TusD is a subunit of a sulfurtransferase complex from Gammaproteobacteria. The site considered here combined a helical surface with an adjacent strand near the C-terminus, and the binder was a nanobody. All structures were computed, and the effect of each sequence change was inferred from prediction rather than measured.

Target sequence: MRFALLVTAAPDQEAAFLAWRFADAALAEGHEIVRVFFAGAGVAHGNLLSTPPRDETPLTARWQRLQEEHDIELVVCVAAALRRGVVDDLNARSWELPAANLAVGFLISGLGQLAEAQLEADRLVTFPG

Starting nanobody sequence: QVQLVETGGGLVQAGGSLRLSCAASGNLDGLILQGWYRQAPGKQRELVAAISADGDTVYADSVQGRFTISRDNAKNAVYLQMNSLTPEDTAVYFCNALLQPDPGSGELTSYWGQGTQVTVSS

Predicted structure:
Amino acid sequence: MRFALLVTAAPDQEAAFLAWRFADAALAEGHEIVRVFFAGAGVAHGNLLSTPPRDETPLTARWQRLQEEHDIELVVCVAAALRRGVVDDLNARSWELPAANLAVGFLISGLGQLAEAQLEADRLVTFPG
Amino acid sequence: QVQLVETGGGLVQAGGSLRLSCAASGNLDGLILQGWYRQAPGKQRELVAAISADGDTVYADSVQGRFTISRDNAKNAVYLQMNSLTPEDTAVYFCNALLQPDPGSGELTSYWGQGTQVTVSS
Repeated sequence: MRFALLVTAAPDQEAAFLAWRFADAALAEGHEIVRVFFAGAGVAHGNLLSTPPRDETPLTARWQRLQEEHDIELVVCVAAALRRGVVDDLNARSWELPAANLAVGFLISGLGQLAEAQLEADRLVTFPG
Repeated sequence: QVQLVETGGGLVQAGGSLRLSCAASGNLDGLILQGWYRQAPGKQRELVAAISADGDTVYADSVQGRFTISRDNAKNAVYLQMNSLTPEDTAVYFCNALLQPDPGSGELTSYWGQGTQVTVSS
């Protein structure tokens, strides 16, 4: 089965961890994750500067590992990202910002990626905050 | 239940304009996204334009600058203004609404209209 995920929960909310567990379990069962779309507070998943206590593995790193192992598409909504200070090199340059902080393996794109997921996925699952 | 009805399709000469309307009836609570998609003969359905519940918009590259999506919340209607039409825009155009009808549910619900034909003659 092909899944697309919409994650609006922030990384410190329970639903965010559940989203990662859902993706990990679905991939282990032989399903496909077409796209994970992070919107609202969920865009913080793409912030490479998230630094939890050393005895915790950050969700950002957990998502990066899934992306590396399964080549899943991790999309951060551009409008929500810019409002919340998550930027890639292109947007940092375009907005004349001093730095970019998007974690490797994530891409910033528009809500068109969520709209396209309706055509590509068999199921759309949401993880709200 | 949500029902979507498209109107405004038809035959137009290249360079012309059309305005598509999508009237929604029923409960739109939990609305995430509304949009227009199209399917040309022998091709897969593709995104044309979408608008979020917050008013953010997105357009396919092929229509950027020529098409405008807008929403009238009072009428529960979404519009697609199509200018500078070319024969490559010929397709059936579908309205879509994506909802999370039960807050906290793990499921999204997608509704589609029946489609309206747009034909652009050269």

Residues were numbered sequentially along each chain, not by an antibody convention. In the starting model, the nanobody's CDR1, CDR2 and framework covered the helix bearing target L111, A115, Q118 and L119, while CDR3 reached the strand at target L124 and T126. Every substitution was made in the nanobody, and each variant was compared with the template, meaning the best design up to that point.

The first variant, L108I in CDR3, reduced predicted target engagement. The leucine had rested against target L124 and T126 and formed a backbone hydrogen bond with L124. Isoleucine preserved these interactions and added target L6 and V125, while binder I32 also reached L6. The extra contacts brought no advantage, which suggested that side-chain shape mattered more than the number of neighbors.

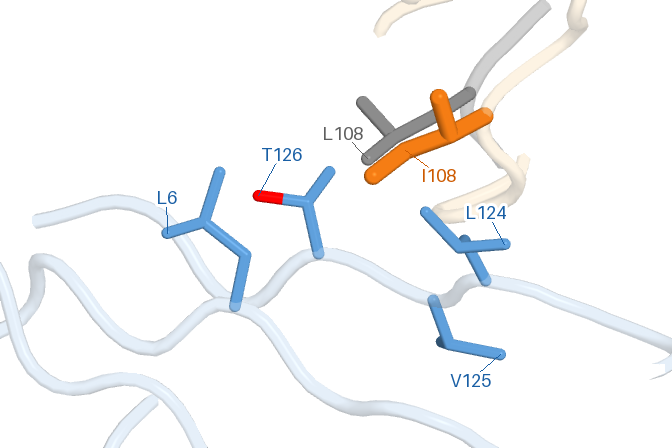
L108I beside target L6, L124, V125 and T126, with the old side chain in gray, the new one in orange and target residues in blue. Dashes in these pictures mark polar contacts in a single prediction; a bond that most other predictions lack is treated as absent in the text.

The predicted effect of L108M was neutral. Methionine touched target L6 and V125 as well as L124 and T126, and binder Q100 gained a contact with target P128, but the backbone hydrogen bond to L124 disappeared. A flexible, unbranched hydrophobic chain seemed an adequate replacement, although the template kept leucine.

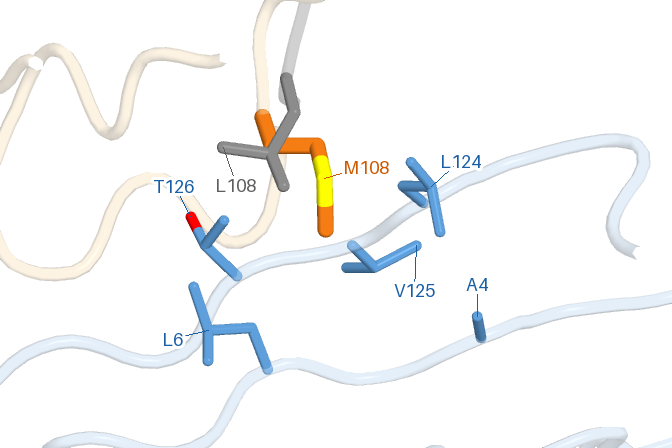
L108M with target A4, L6, L124, V125 and T126.

The complex bearing S110N, also in CDR3, was predicted to be looser than that of the template. Serine and asparagine each formed a hydrogen bond with target Q118, and binder I32 gained a contact with target L6. These contacts did not explain the decline, though the larger amide may have fitted less easily than a hydroxyl.

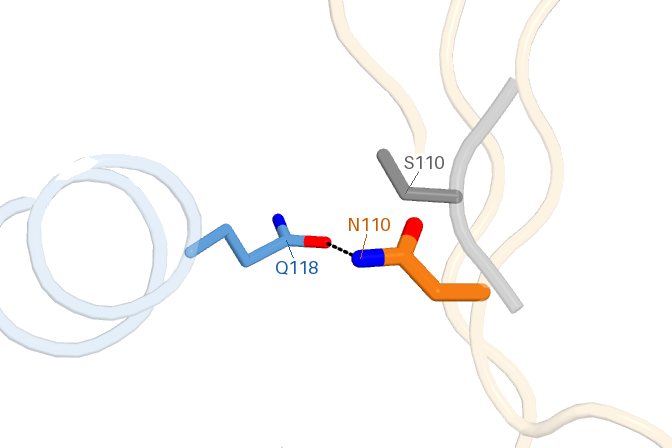
S110N with target Q118.

Introducing L33A in CDR1 was expected to make binding much weaker. Leucine had lain against target L111 and A115, whereas alanine made no persistent contact. Binder L98 picked up target L114, but this apparently could not make up for leaving a nonpolar part of the helix uncovered.

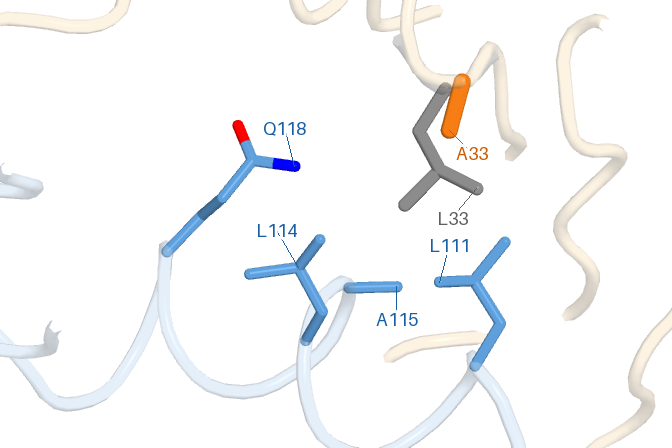
L33A with target L111, L114, A115 and Q118.

L98R in CDR3 was predicted to impair binding severely. The leucine had contacted target Q118 and L124, bridging helix and strand. With arginine the nanobody could not be placed reliably, so no new contacts could be assigned. A long, charged side chain was plausibly a poor match for this partly hydrophobic junction.

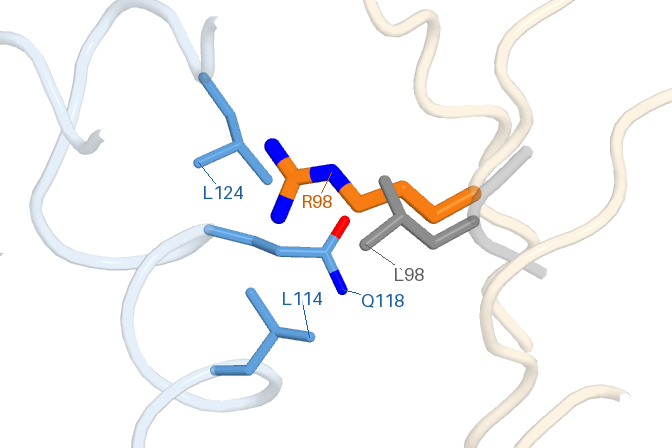
L98R with target L114, Q118 and L124.

S52L+L98I, which altered CDR2 and CDR3 together, sharply reduced predicted engagement. In the template, S52 touched target L111, and L98 touched target Q118 and L124. The variant yielded no dependable binding geometry. Added bulk at position 52 or altered branching at position 98 could have been responsible, and the two could not be separated.

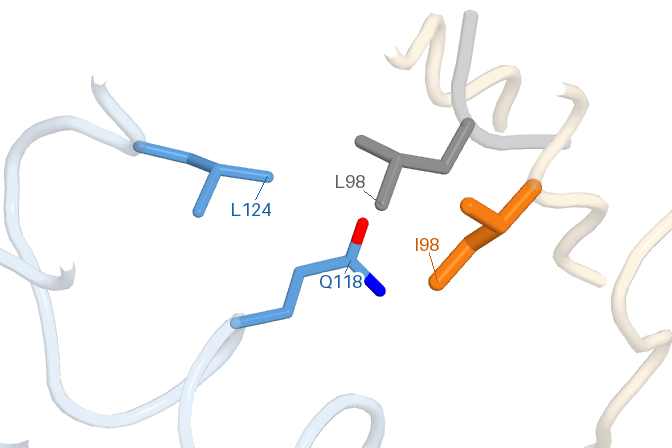
The L98I substitution of S52L+L98I, with target Q118 and L124.

The modelled effect of L33E was strongly detrimental. Once the leucine facing target L111 and A115 became glutamate, the nanobody's position was uncertain. Burying a carboxylate against nonpolar residues is generally costly, and together with the alanine result this suggested a need for both bulk and hydrophobicity at position 33.

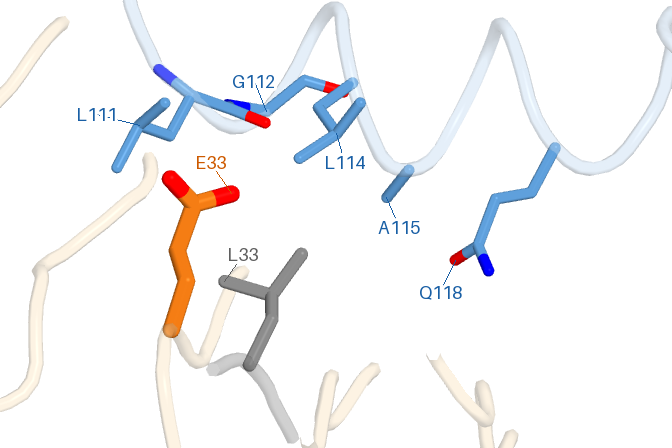
L33E with target L111, G112, L114, A115 and Q118.

With L98S, the complex was expected to be far looser. Serine traded the leucine's packing against target Q118 and L124 for a hydrogen bond to Q118. Meanwhile, binder Y37 and N96 both lost their hydrogen bonds to that glutamine, although Y37 still touched it. The leucine may therefore have both covered L124 and held Q118 in position for its polar partners.

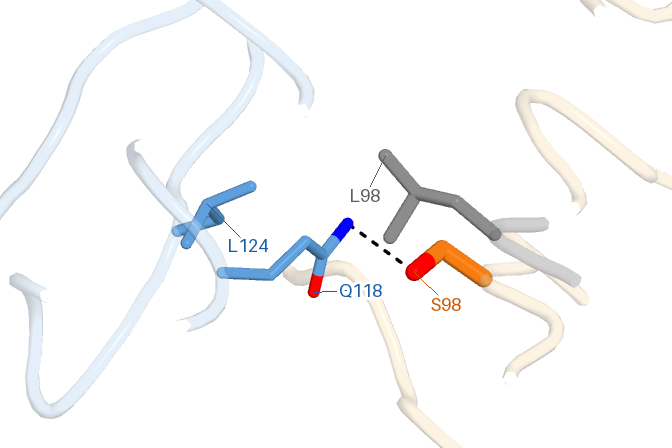
L98S with target Q118 and L124.

L108V was expected to weaken binding. Valine still touched target L124 and T126, and binder I32 gained target L6, but the backbone hydrogen bond to L124 was lost. That loss was an insufficient explanation, since methionine had shed the same bond without penalty and isoleucine had retained it yet fared worse. Valine and isoleucine both branch at the β-carbon, a shape that may have suited this position poorly.

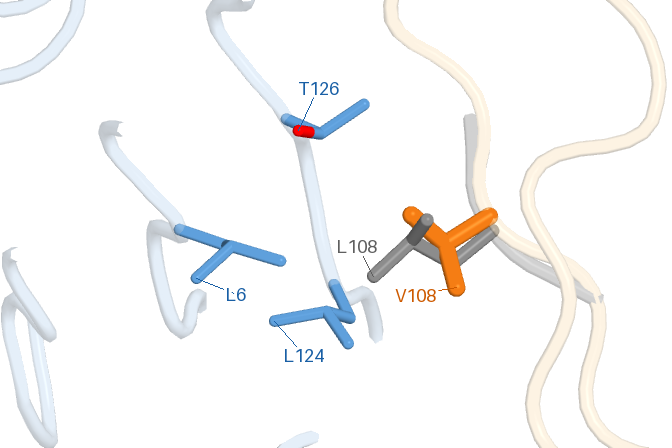
L108V with target L6, L124 and T126.

V58T in CDR2 was predicted to improve binding. Threonine occupied the same place as valine, against target L111 and G112, with no new hydrogen bond to the target. It exchanges a methyl for a hydroxyl while preserving shape, which could suit a partly exposed position, but the contacts left the gain unexplained. This variant became the template.

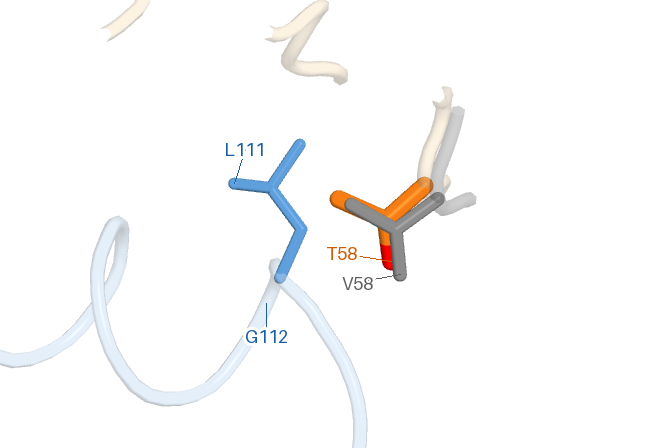
V58T with target L111 and G112.

G106M+L108I, both in CDR3, increased predicted engagement over the V58T template. Glycine 106 had formed a backbone hydrogen bond with target T126, and methionine retained it while adding a nonpolar contact with target F127. Isoleucine 108 kept the leucine's interactions and added target V125, and binder W112 gained target Q118. The earlier result for L108I pointed toward methionine as the source of the gain, though this variant alone could not establish that. Both substitutions were carried forward.

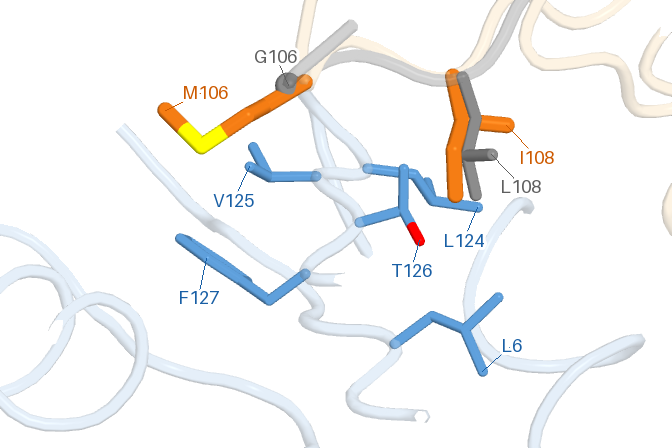
G106M+L108I with target L6, L124, V125, T126 and F127.

The effect of M106Y was predicted to be neutral. Tyrosine, like methionine, lay against target F127 and maintained the backbone hydrogen bond to T126. The position appeared to accept either a flexible or an aromatic side chain of substantial size, and methionine remained in the template.

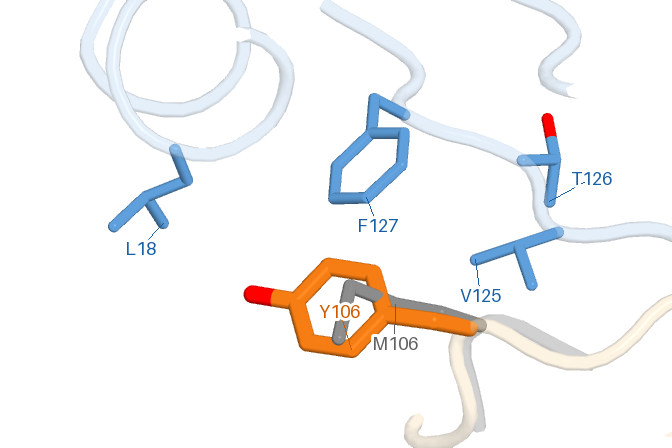
M106Y with target L18, V125, T126 and F127.

The complex bearing L33P+A50S, in CDR1 and CDR2, was predicted to be much looser. L33 had covered target L111 and A115, which binder A50 only grazed, and the variant had no reliable docked arrangement. Proline shortens the side chain and constrains the backbone, so the result was consistent with the earlier replacements of L33, but a contribution from A50S could not be excluded.

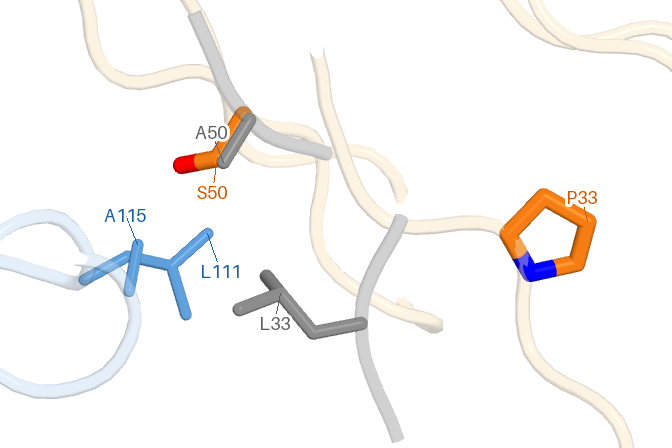
L33P+A50S laid onto the template's pose, with target L111 and A115.

The reversion I108L was expected to make binding tighter. Leucine kept target L6, L124 and T126 and the backbone hydrogen bond to L124. It gave up target V125, and binder W112 lost target Q118, so leucine again outperformed isoleucine with fewer contacts. This variant became the template. Because it differed from the V58T design only by G106M, it also isolated that substitution as favorable.

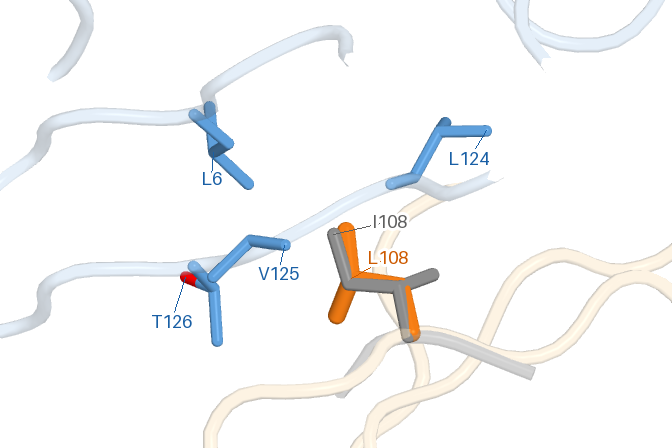
I108L with target L6, L124, V125 and T126.

S52F in CDR2 impaired predicted binding. Phenylalanine touched target L111, as serine had, and binder D56 gained the same contact. However, binder T58 lost target L111 and binder L47 lost target G112, suggesting that the ring displaced its neighbors from the helix. The template was retained.

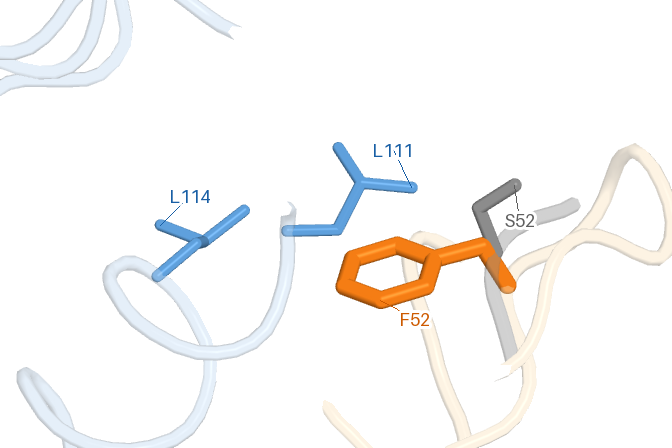
S52F with target L111 and L114.

The best design overall was V58T+G106M. It had a confidently modelled interface and was predicted to bind far better than the starting nanobody.

Final nanobody sequence: QVQLVETGGGLVQAGGSLRLSCAASGNLDGLILQGWYRQAPGKQRELVAAISADGDTTYADSVQGRFTISRDNAKNAVYLQMNSLTPEDTAVYFCNALLQPDPGSMELTSYWGQGTQVTVSS

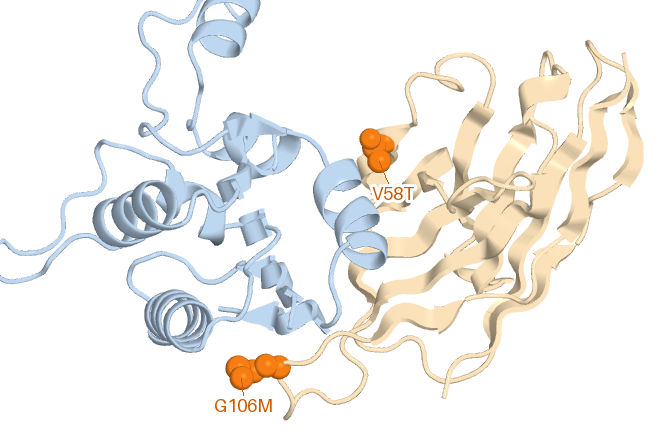
The final complex, with the target in pale blue, the nanobody in pale orange and the side chains changed by V58T+G106M as orange spheres.

Taken together, the predictions favored a binder that spanned helix and strand, with two leucines as its most sensitive anchors. Binder L33 covered target L114 and A115 in the final model, and L98 bridged target Q118 and L124. Small or charged replacements at either position were strongly disfavored. Around them, binder Y37, N96 and S110 formed hydrogen bonds with target Q118, and serine was preferred to asparagine at 110. Binder R45 and W112 covered target L119, while D56 and E107 formed salt bridges with target R83 and R123, respectively, although these four positions were never varied.

Along the strand, the predictions favored backbone hydrogen bonds to target L124 and T126, accompanied by nonpolar packing. Leucine or methionine suited binder position 108, and methionine or tyrosine at 106 reached target F127. Near target L111 and G112, they favored threonine at binder position 58 and a small side chain at 52. The changes to avoid were loss of hydrophobic bulk at 33 or 98, β-branching at 108 and added bulk at 52.